# An antibody Fv against the BRCT domain of Chlamydia felis DNA ligase

A lysine on a helix near the C-terminus was the landmark of this site on the BRCT domain of Chlamydia felis DNA ligase, engaged by both chains of the starting antibody Fv. All structures and binding effects described here were computed, and none was measured.

Target: RASASCQGKTFVITGSLEKMTRSEAEASIRNCGGKVGSSVSKSINYLVVGKDPGSKLKKAQELQIPILNESDLLKILYPN

Starting design: VH: QVQLQESGAEVMKPGASVKISCKATGYTFTDNLIEWMKQRPGGGLEYIGEIFPRNGGTYYNEKFKGKATFTADTSSNTAYMQLSSLTSEDSAVYYCARGLPLIDYWGQGTTLTVSS VL: DIELTQSPATLSVTPGDSVSLSCRASQSIYVFLHWYQQKSHEPPRLLIKYTVMKASGIPSRFSGSGSGTDFTLSINSVETEDFGMYFCGQNEKLPYTFGGGTKLEIK

Predicted structure:
Amino acid sequence: RASASCQGKTFVITGSLEKMTRSEAEASIRNCGGKVGSSVSKSINYLVVGKDPGSKLKKAQELQIPILNESDLLKILYPN
Amino acid sequence: QVQLQESGAEVMKPGASVKISCKATGYTFTDNLIEWMKQRPGGGLEYIGEIFPRNGGTYYNEKFKGKATFTADTSSNTAYMQLSSLTSEDSAVYYCARGLPLIDYWGQGTTLTVSS
Amino acid sequence: DIELTQSPATLSVTPGDSVSLSCRASQSIYVFLHWYQQKSHEPPRLLIKYTVMKASGIPSRFSGSGSGTDFTLSINSVETEDFGMYFCGQNEKLPYTFGGGTKLEIK
Repeated sequence: RASASCQGKTFVITGSLEKMTRSEAEASIRNCGGKVGSSVSKSINYLVVGKDPGSKLKKAQELQIPILNESDLLKILYPN
Repeated sequence: QVQLQESGAEVMKPGASVKISCKATGYTFTDNLIEWMKQRPGGGLEYIGEIFPRNGGTYYNEKFKGKATFTADTSSNTAYMQLSSLTSEDSAVYYCARGLPLIDYWGQGTTLTVSS
Repeated sequence: DIELTQSPATLSVTPGDSVSLSCRASQSIYVFLHWYQQKSHEPPRLLIKYTVMKASGIPSRFSGSGSGTDFTLSINSVETEDFGMYFCGQNEKLPYTFGGGTKLEIK
């Protein structure tokens, strides 16, 4: 059972992650109480940026959405 | 409003140890990392490492392994950095800051003077 | 470790001038570059995060640009309260690192 560390938080992933597949990352987010979105809007909490991100990165910057790299996400998902 | 309040200035002799505190208010202490930095007079900022108060997990910059030790007390919302075996090279201002996803709010700094 | 090189070391300007400060990374840090201001006897203050995003309460005269390895902080029409040190910092890869700083001083 996931901790509540992601409770109420919506994540969008863009680009390729190095240590997890996208599917693994999405499952882990849901297991910690979070949600996975498909598009960047002011209603999401984090954009997770991997290698070769697309247009979602620029939109997150414009909308002032907090940006995580994979290492940041892993600290949230697996804090030790 | 987020605030990090550090303990007061310290004057120490070589070989001693010191423990600097960082009390957090204005956010949920266990939601973020506490980052530690060193700044020598006229010098740039050096990253020492971090602690996650949620579980006590730490990272130490290799340069500071064996020098710095981090702890956190979630009952008092206070993080600590202990510096051991002090030398004159440890004289600096030490900052704590809130992290994850980035270093955003800084404490006021703790000046450490190590004099023989 | 990722090295951040700031230039110039010192900028001497008159209030009202516009300036650009450079930060170069030894390898790509994508957009994970942040700018901090430090006035005399004060802690650093976050100005710009993730290359272009102004932190809360930061005046519109501050802006950031760049990506990858080359980053710029621009100050349009410097005001007297802007004098001080400016540092770039990266959080793409541990250990986090900071540039050596640029001192913005009155001419």

Numbering runs sequentially along each chain, and antibody residues are labelled heavy-chain or light-chain. The lysine, target K75, formed a salt bridge with heavy-chain E50. Heavy-chain CDR-H2 covered target P79, while the light chain lay across target V49, L57, Q61 and I67 through N69. Each trial was compared with its parent, the best design up to that point.

## Trial 1

Light-chain Y50->P/Y96->D replaced two tyrosines. The first had rested on target I67, hydrogen-bonded to its backbone and used its own backbone to bond to Q61; the second had hydrogen-bonded to target K75. Predicted affinity was much lower, and the parent stayed. The variant could not be placed reliably on the target, so no contacts explain the loss.

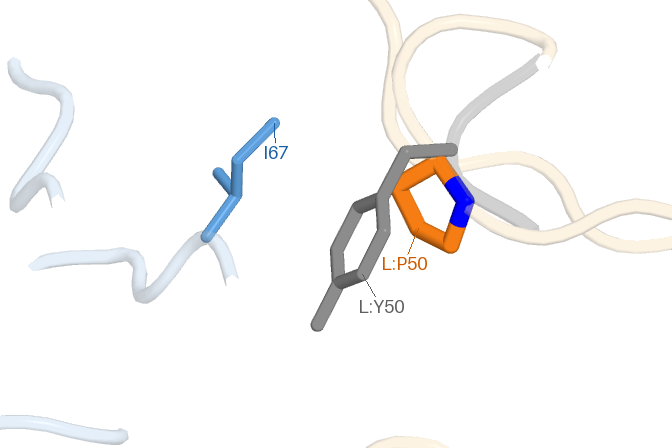
Light-chain Y50->P is overlaid on the parent's pose near target I67, with the old side chain gray, the new one orange and the target blue. The close-ups each come from a single predicted structure, whose polar contacts are dashed; the text goes by what most predictions agree on, which may be fewer bonds.

## Trial 2

Heavy-chain N55->L/G57->K altered CDR-H2, where the asparagine had touched target P79 and hydrogen-bonded to its backbone, and the glycine had no consistent partner. The modelled interaction got stronger, making this the new parent. Both new side chains lay against target P79 and N80. Broader coverage of the C-terminus probably outweighed losing the hydrogen bond and the contact between heavy-chain L33 and target K75.

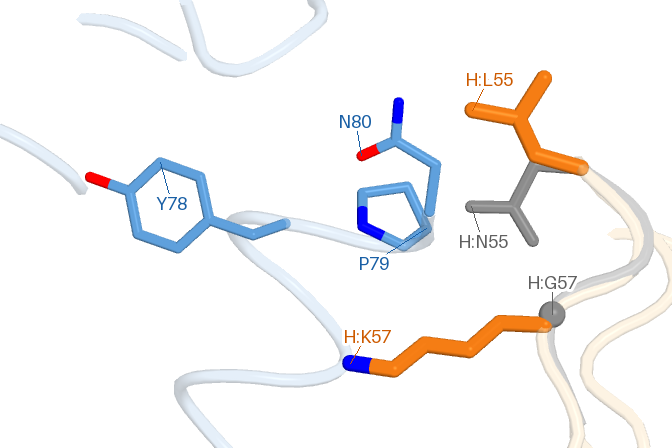
Heavy-chain N55->L/G57->K is shown with target Y78, P79 and N80.

## Trial 3

Heavy-chain L55->V/light-chain Y30->L changed a leucine touching target P79 and N80 and a tyrosine with no lasting contact. Predicted affinity increased, and both mutations were carried forward. The valine stayed on target P79, while the new leucine grazed G50 and K51. The smaller side chains may have fitted these loops better, though neither can be credited alone.

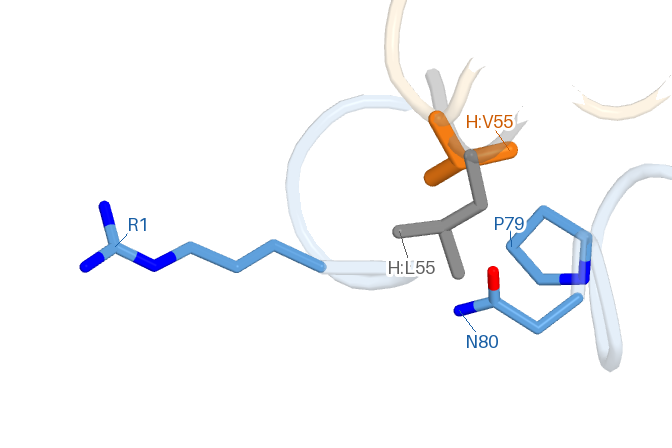
Heavy-chain L55->V appears beside target R1, P79 and N80.

## Trial 4

Heavy-chain V55->S/light-chain M53->Q put polar groups where valine had met target P79 and methionine had met Q61 and Q64. The pair was predicted to destabilize the complex greatly and was dropped. Serine hydrogen-bonded to the target P79 backbone and touched N80, and glutamine kept methionine's partners. Shedding water from these polar groups may have cost more than the bond returned.

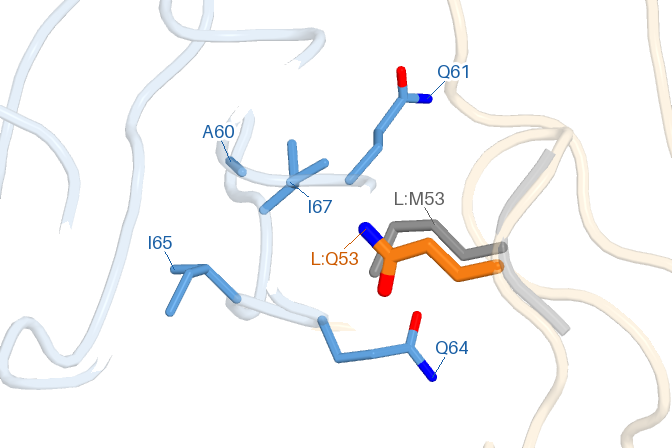
Light-chain M53->Q is drawn among target A60, Q61, Q64, I65 and I67.

## Trial 5

Heavy-chain L33->F/light-chain Y96->N changed the surroundings of target K75, which the leucine had flanked and the tyrosine had hydrogen-bonded. The modelled interaction got much weaker, leaving the parent in place. Phenylalanine still touched the lysine, but asparagine made no stable contact. It was probably too short to reach, although the added bulk of phenylalanine could also have contributed.

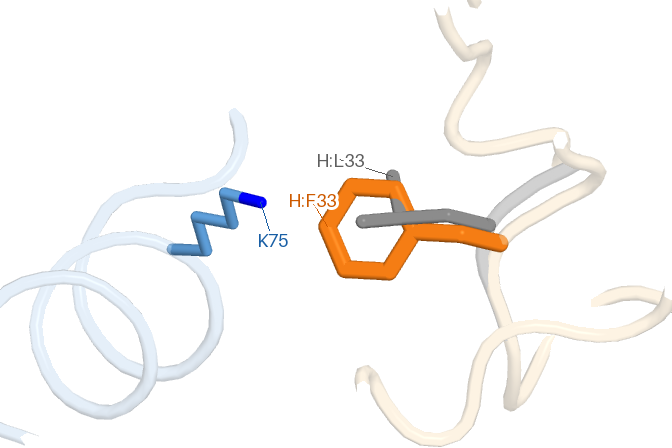
Heavy-chain L33->F is shown next to target K75.

## Trial 6

Light-chain F32->Y added a hydroxyl to a CDR-L1 ring nestled among target V49, I67, L68 and N69. It was predicted to be strongly deleterious and was not kept. Tyrosine hydrogen-bonded to the target V49 backbone but lost close packing with V49 and L68, and light-chain E92 lost a hydrogen bond to target N69. Accommodating the hydroxyl seems to have unseated the ring.

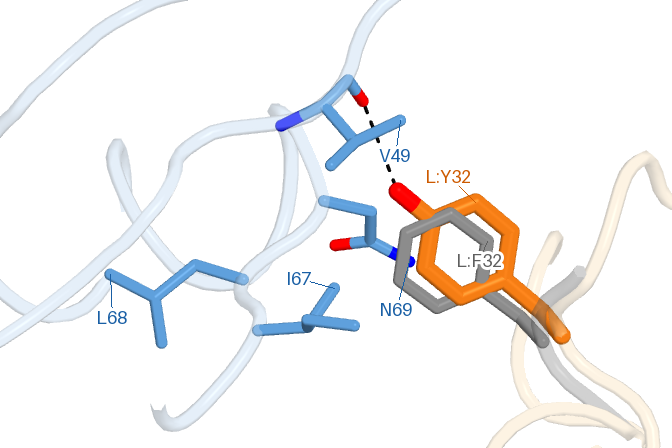
Light-chain F32->Y sits among target V49, I67, L68 and N69.

## Trial 7

Heavy-chain L100->I/light-chain L94->Y replaced a CDR-H3 leucine lying against target D72 and a CDR-L3 leucine just brushing K75. Predicted affinity decreased, so the parent remained. Tyrosine gained a hydrogen bond to target K75, but isoleucine lost steady contact, and heavy-chain V55 came off target P79. Branching nearer the backbone may have kept isoleucine from reaching where leucine did.

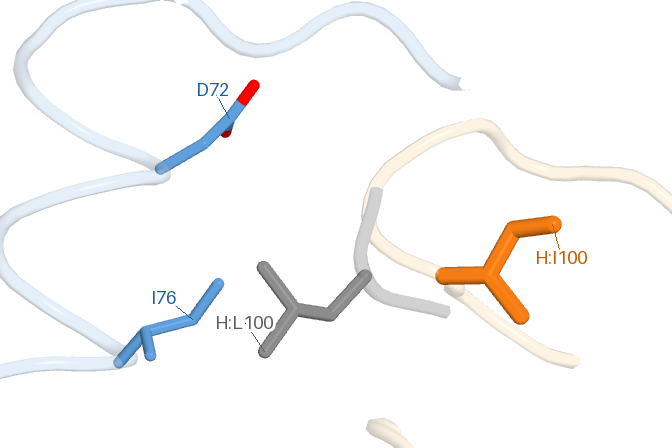
Heavy-chain L100->I is shown with target D72 and I76.

## Trial 8

Heavy-chain K57->F removed a lysine that, in this parent, leaned on target N80 and hydrogen-bonded to its backbone. The modelled interaction got weaker, and lysine was retained. The ring only skimmed target P79 and N80. A flexible, positively charged side chain plausibly suits this polar chain end better than a rigid ring without a hydrogen-bond donor.

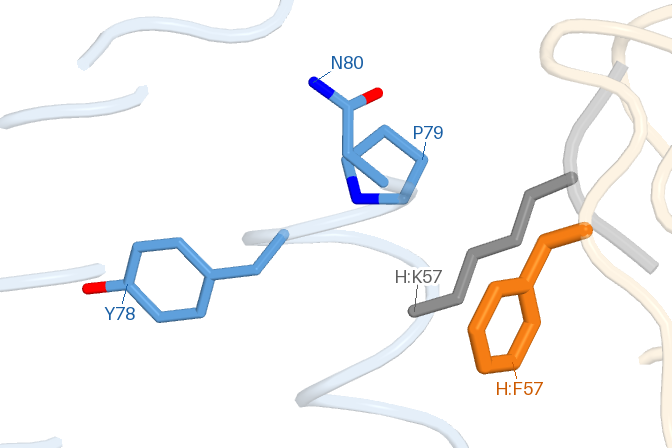
Heavy-chain K57->F appears near target Y78, P79 and N80.

## Trial 9

Heavy-chain L100->R/light-chain V31->L lengthened side chains that had contacted target D72 and L57, respectively. Predicted affinity fell sharply, and the variant was set aside. No dependable binding geometry emerged, so the cause is unresolved, and there was no evidence that arginine paired with the aspartate.

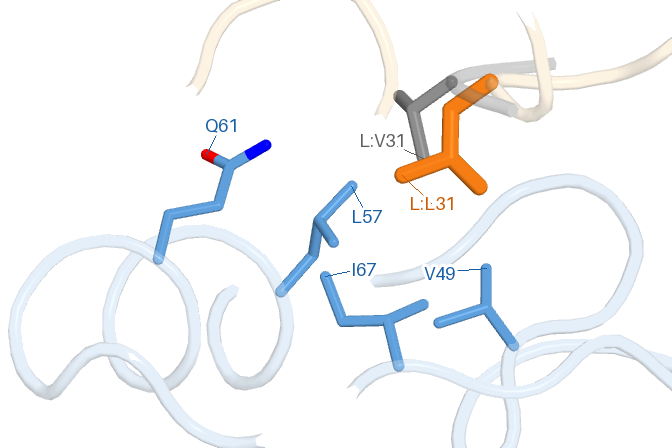
Light-chain V31->L is drawn with target V49, L57, Q61 and I67.

## Trial 10

Light-chain F32->N/Y50->K exchanged the phenylalanine contacting target V49 and I67 through N69, and the tyrosine engaging Q61 and I67. The combination was predicted to be about neutral, and the parent stayed. Asparagine touched only target N69, and light-chain E92 lost its hydrogen bonds to that residue. Lysine, however, preserved the target I67 contacts and formed a salt bridge with D72, which may have helped offset the losses.

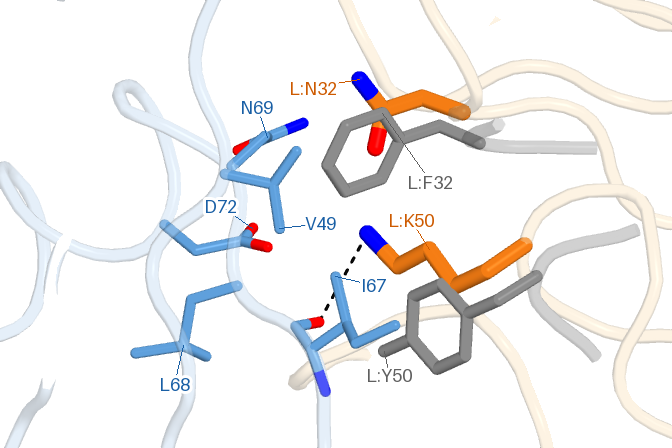
Light-chain F32->N/Y50->K is shown with target V49, I67, L68, N69 and D72.

## Trial 11

Light-chain E92->D shortened a residue whose backbone and side chain both hydrogen-bonded to target N69. Predicted affinity was essentially unchanged, and glutamate stayed. Aspartate kept only the backbone bond, suggesting that the side-chain bond contributed little.

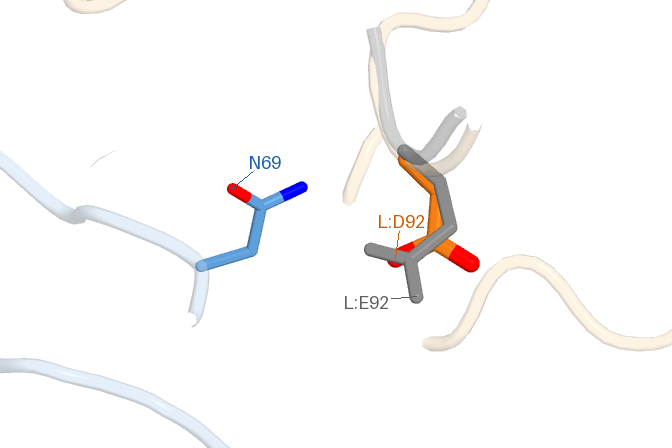
Light-chain E92->D appears beside target N69.

## Trial 12

Light-chain Y50->I replaced the tyrosine that lay on target I67 and hydrogen-bonded to both its backbone and Q61. The mutation was predicted to be beneficial and joined the parent. Isoleucine gave up the bond to target I67 but still rested against it, and its backbone still bonded to Q61. Light-chain L30 also settled against target G50. Compact nonpolar packing apparently served better than the tyrosine and its hydrogen bond.

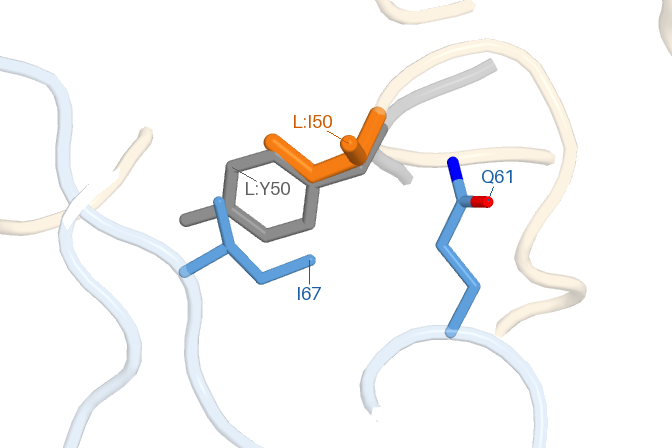
Light-chain Y50->I is shown with target Q61 and I67.

## Trial 13

Light-chain F32->Y recurred in the new parent, where the ring still contacted target V49, I67, L68 and N69. Predicted affinity was lower, so phenylalanine stayed. Tyrosine hydrogen-bonded to the backbones of target V49 and L68 but again lost packing against V49. The new bonds probably did not repay burying a hydroxyl there.

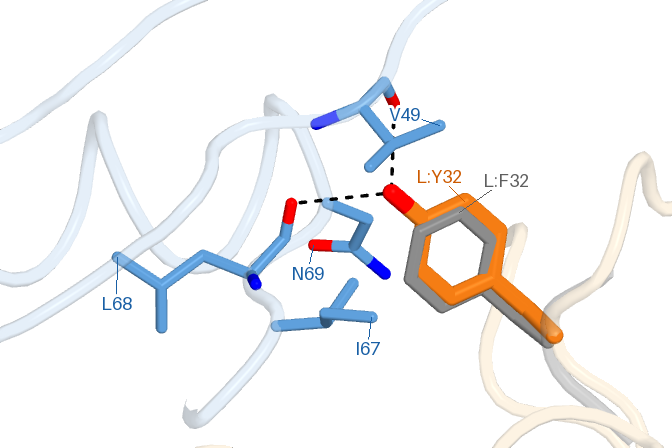
Light-chain F32->Y is drawn against target V49, I67, L68 and N69.

## Trial 14

Light-chain V52->L enlarged a CDR-L2 side chain touching target Q61. The modelled interaction was about as strong as before, and valine was kept. Leucine met the same glutamine and nothing new, so its extra carbon seemingly had little to do.

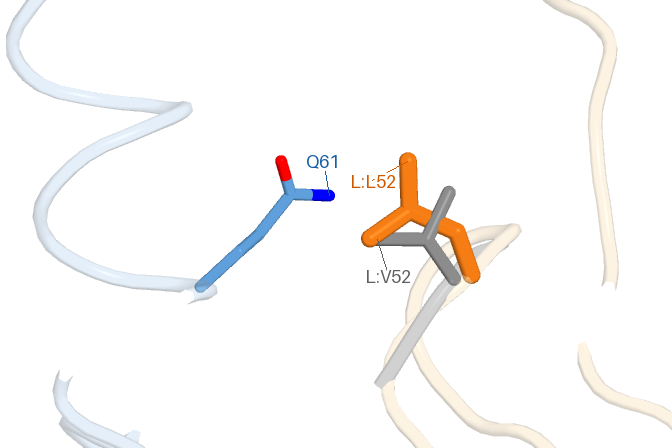
Light-chain V52->L appears next to target Q61.

## Trial 15

Light-chain F32->W enlarged the ring seated among target V49, I67, L68 and N69. It was predicted to destabilize the complex severely and was dropped. Tryptophan kept those neighbours, but heavy-chain P101 left target L68, light-chain L30 left target G50, and light-chain E92 approached the like-charged target E18. The larger ring probably pushed the surrounding interface out of register.

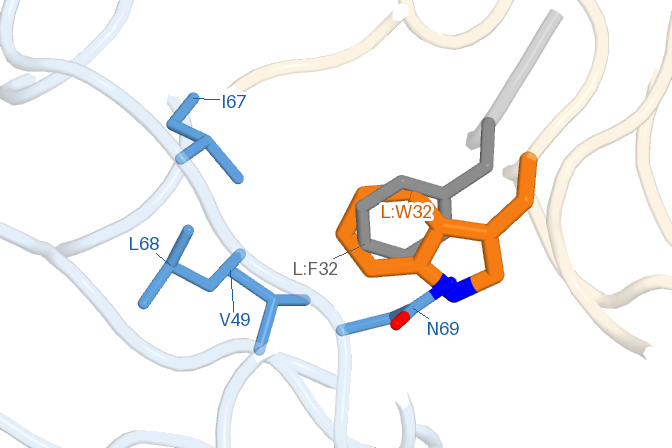
Light-chain F32->W is shown among target V49, I67, L68 and N69.

## Trial 16

Light-chain L30->S/M53->Q replaced the leucine against target G50 and K51 and the methionine against Q61 and Q64. Predicted affinity decreased, and the parent stood. Serine lost regular contact, and the salt bridge from light-chain K93 to target E18 disappeared. Glutamine added hydrogen bonds to the backbones of target A60 and I65, which were apparently insufficient compensation.

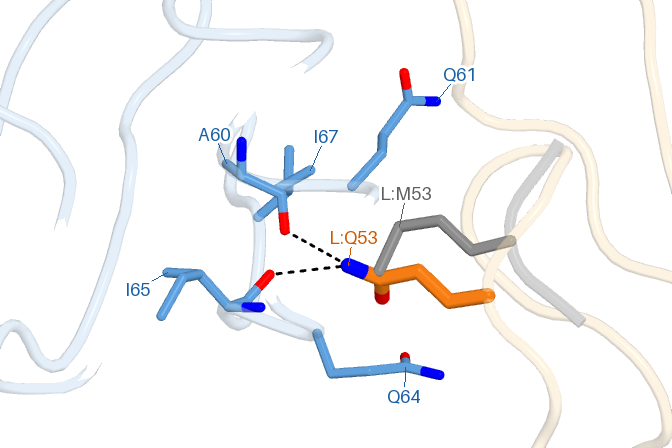
Light-chain M53->Q appears with target A60, Q61, Q64, I65 and I67.

## The best design

The design from trial 12 was best overall, with much higher predicted affinity than the start and a confidently modelled interface. It carried heavy-chain N55->V/G57->K and light-chain Y30->L/Y50->I.

Final design: VH: QVQLQESGAEVMKPGASVKISCKATGYTFTDNLIEWMKQRPGGGLEYIGEIFPRVGKTYYNEKFKGKATFTADTSSNTAYMQLSSLTSEDSAVYYCARGLPLIDYWGQGTTLTVSS VL: DIELTQSPATLSVTPGDSVSLSCRASQSILVFLHWYQQKSHEPPRLLIKITVMKASGIPSRFSGSGSGTDFTLSINSVETEDFGMYFCGQNEKLPYTFGGGTKLEIK

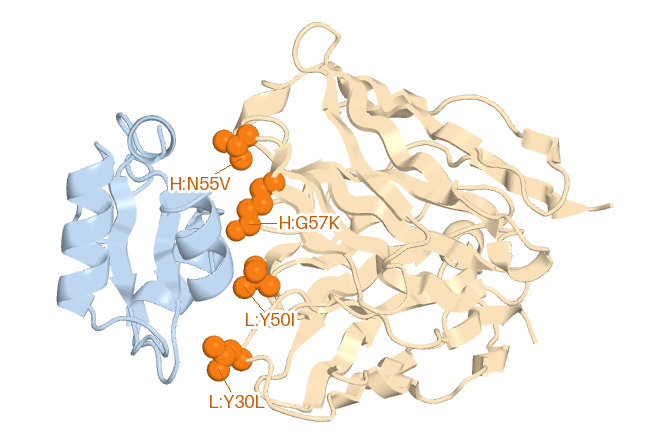
The final complex shows the target in pale blue and the antibody in pale orange, with side chains that differ from the start as orange spheres.

## What this target wants from a binder

The predictions favored phenylalanine at light-chain 32, against target V49 and I67 through N69, and isoleucine at light-chain 50, on target I67. Asparagine and lysine at those positions, together, roughly matched the earlier phenylalanine and tyrosine. At the target's C-terminus, the preferred design paired a small nonpolar residue at heavy-chain 55 with lysine at 57.

It also kept target K75 among heavy-chain L33, the acidic heavy-chain E50 and the hydrogen-bonding light-chain Y96, with nonpolar side chains at heavy-chain 100 and light-chain 30, 31 and 53. None of these was tested alone. Light-chain 52 and 92 tolerated conservative changes.

The predictions argued against tyrosine or tryptophan at light-chain 32, phenylalanine at heavy-chain 57 and, more broadly, giving up close nonpolar packing for extra hydrogen bonds to the target's backbone.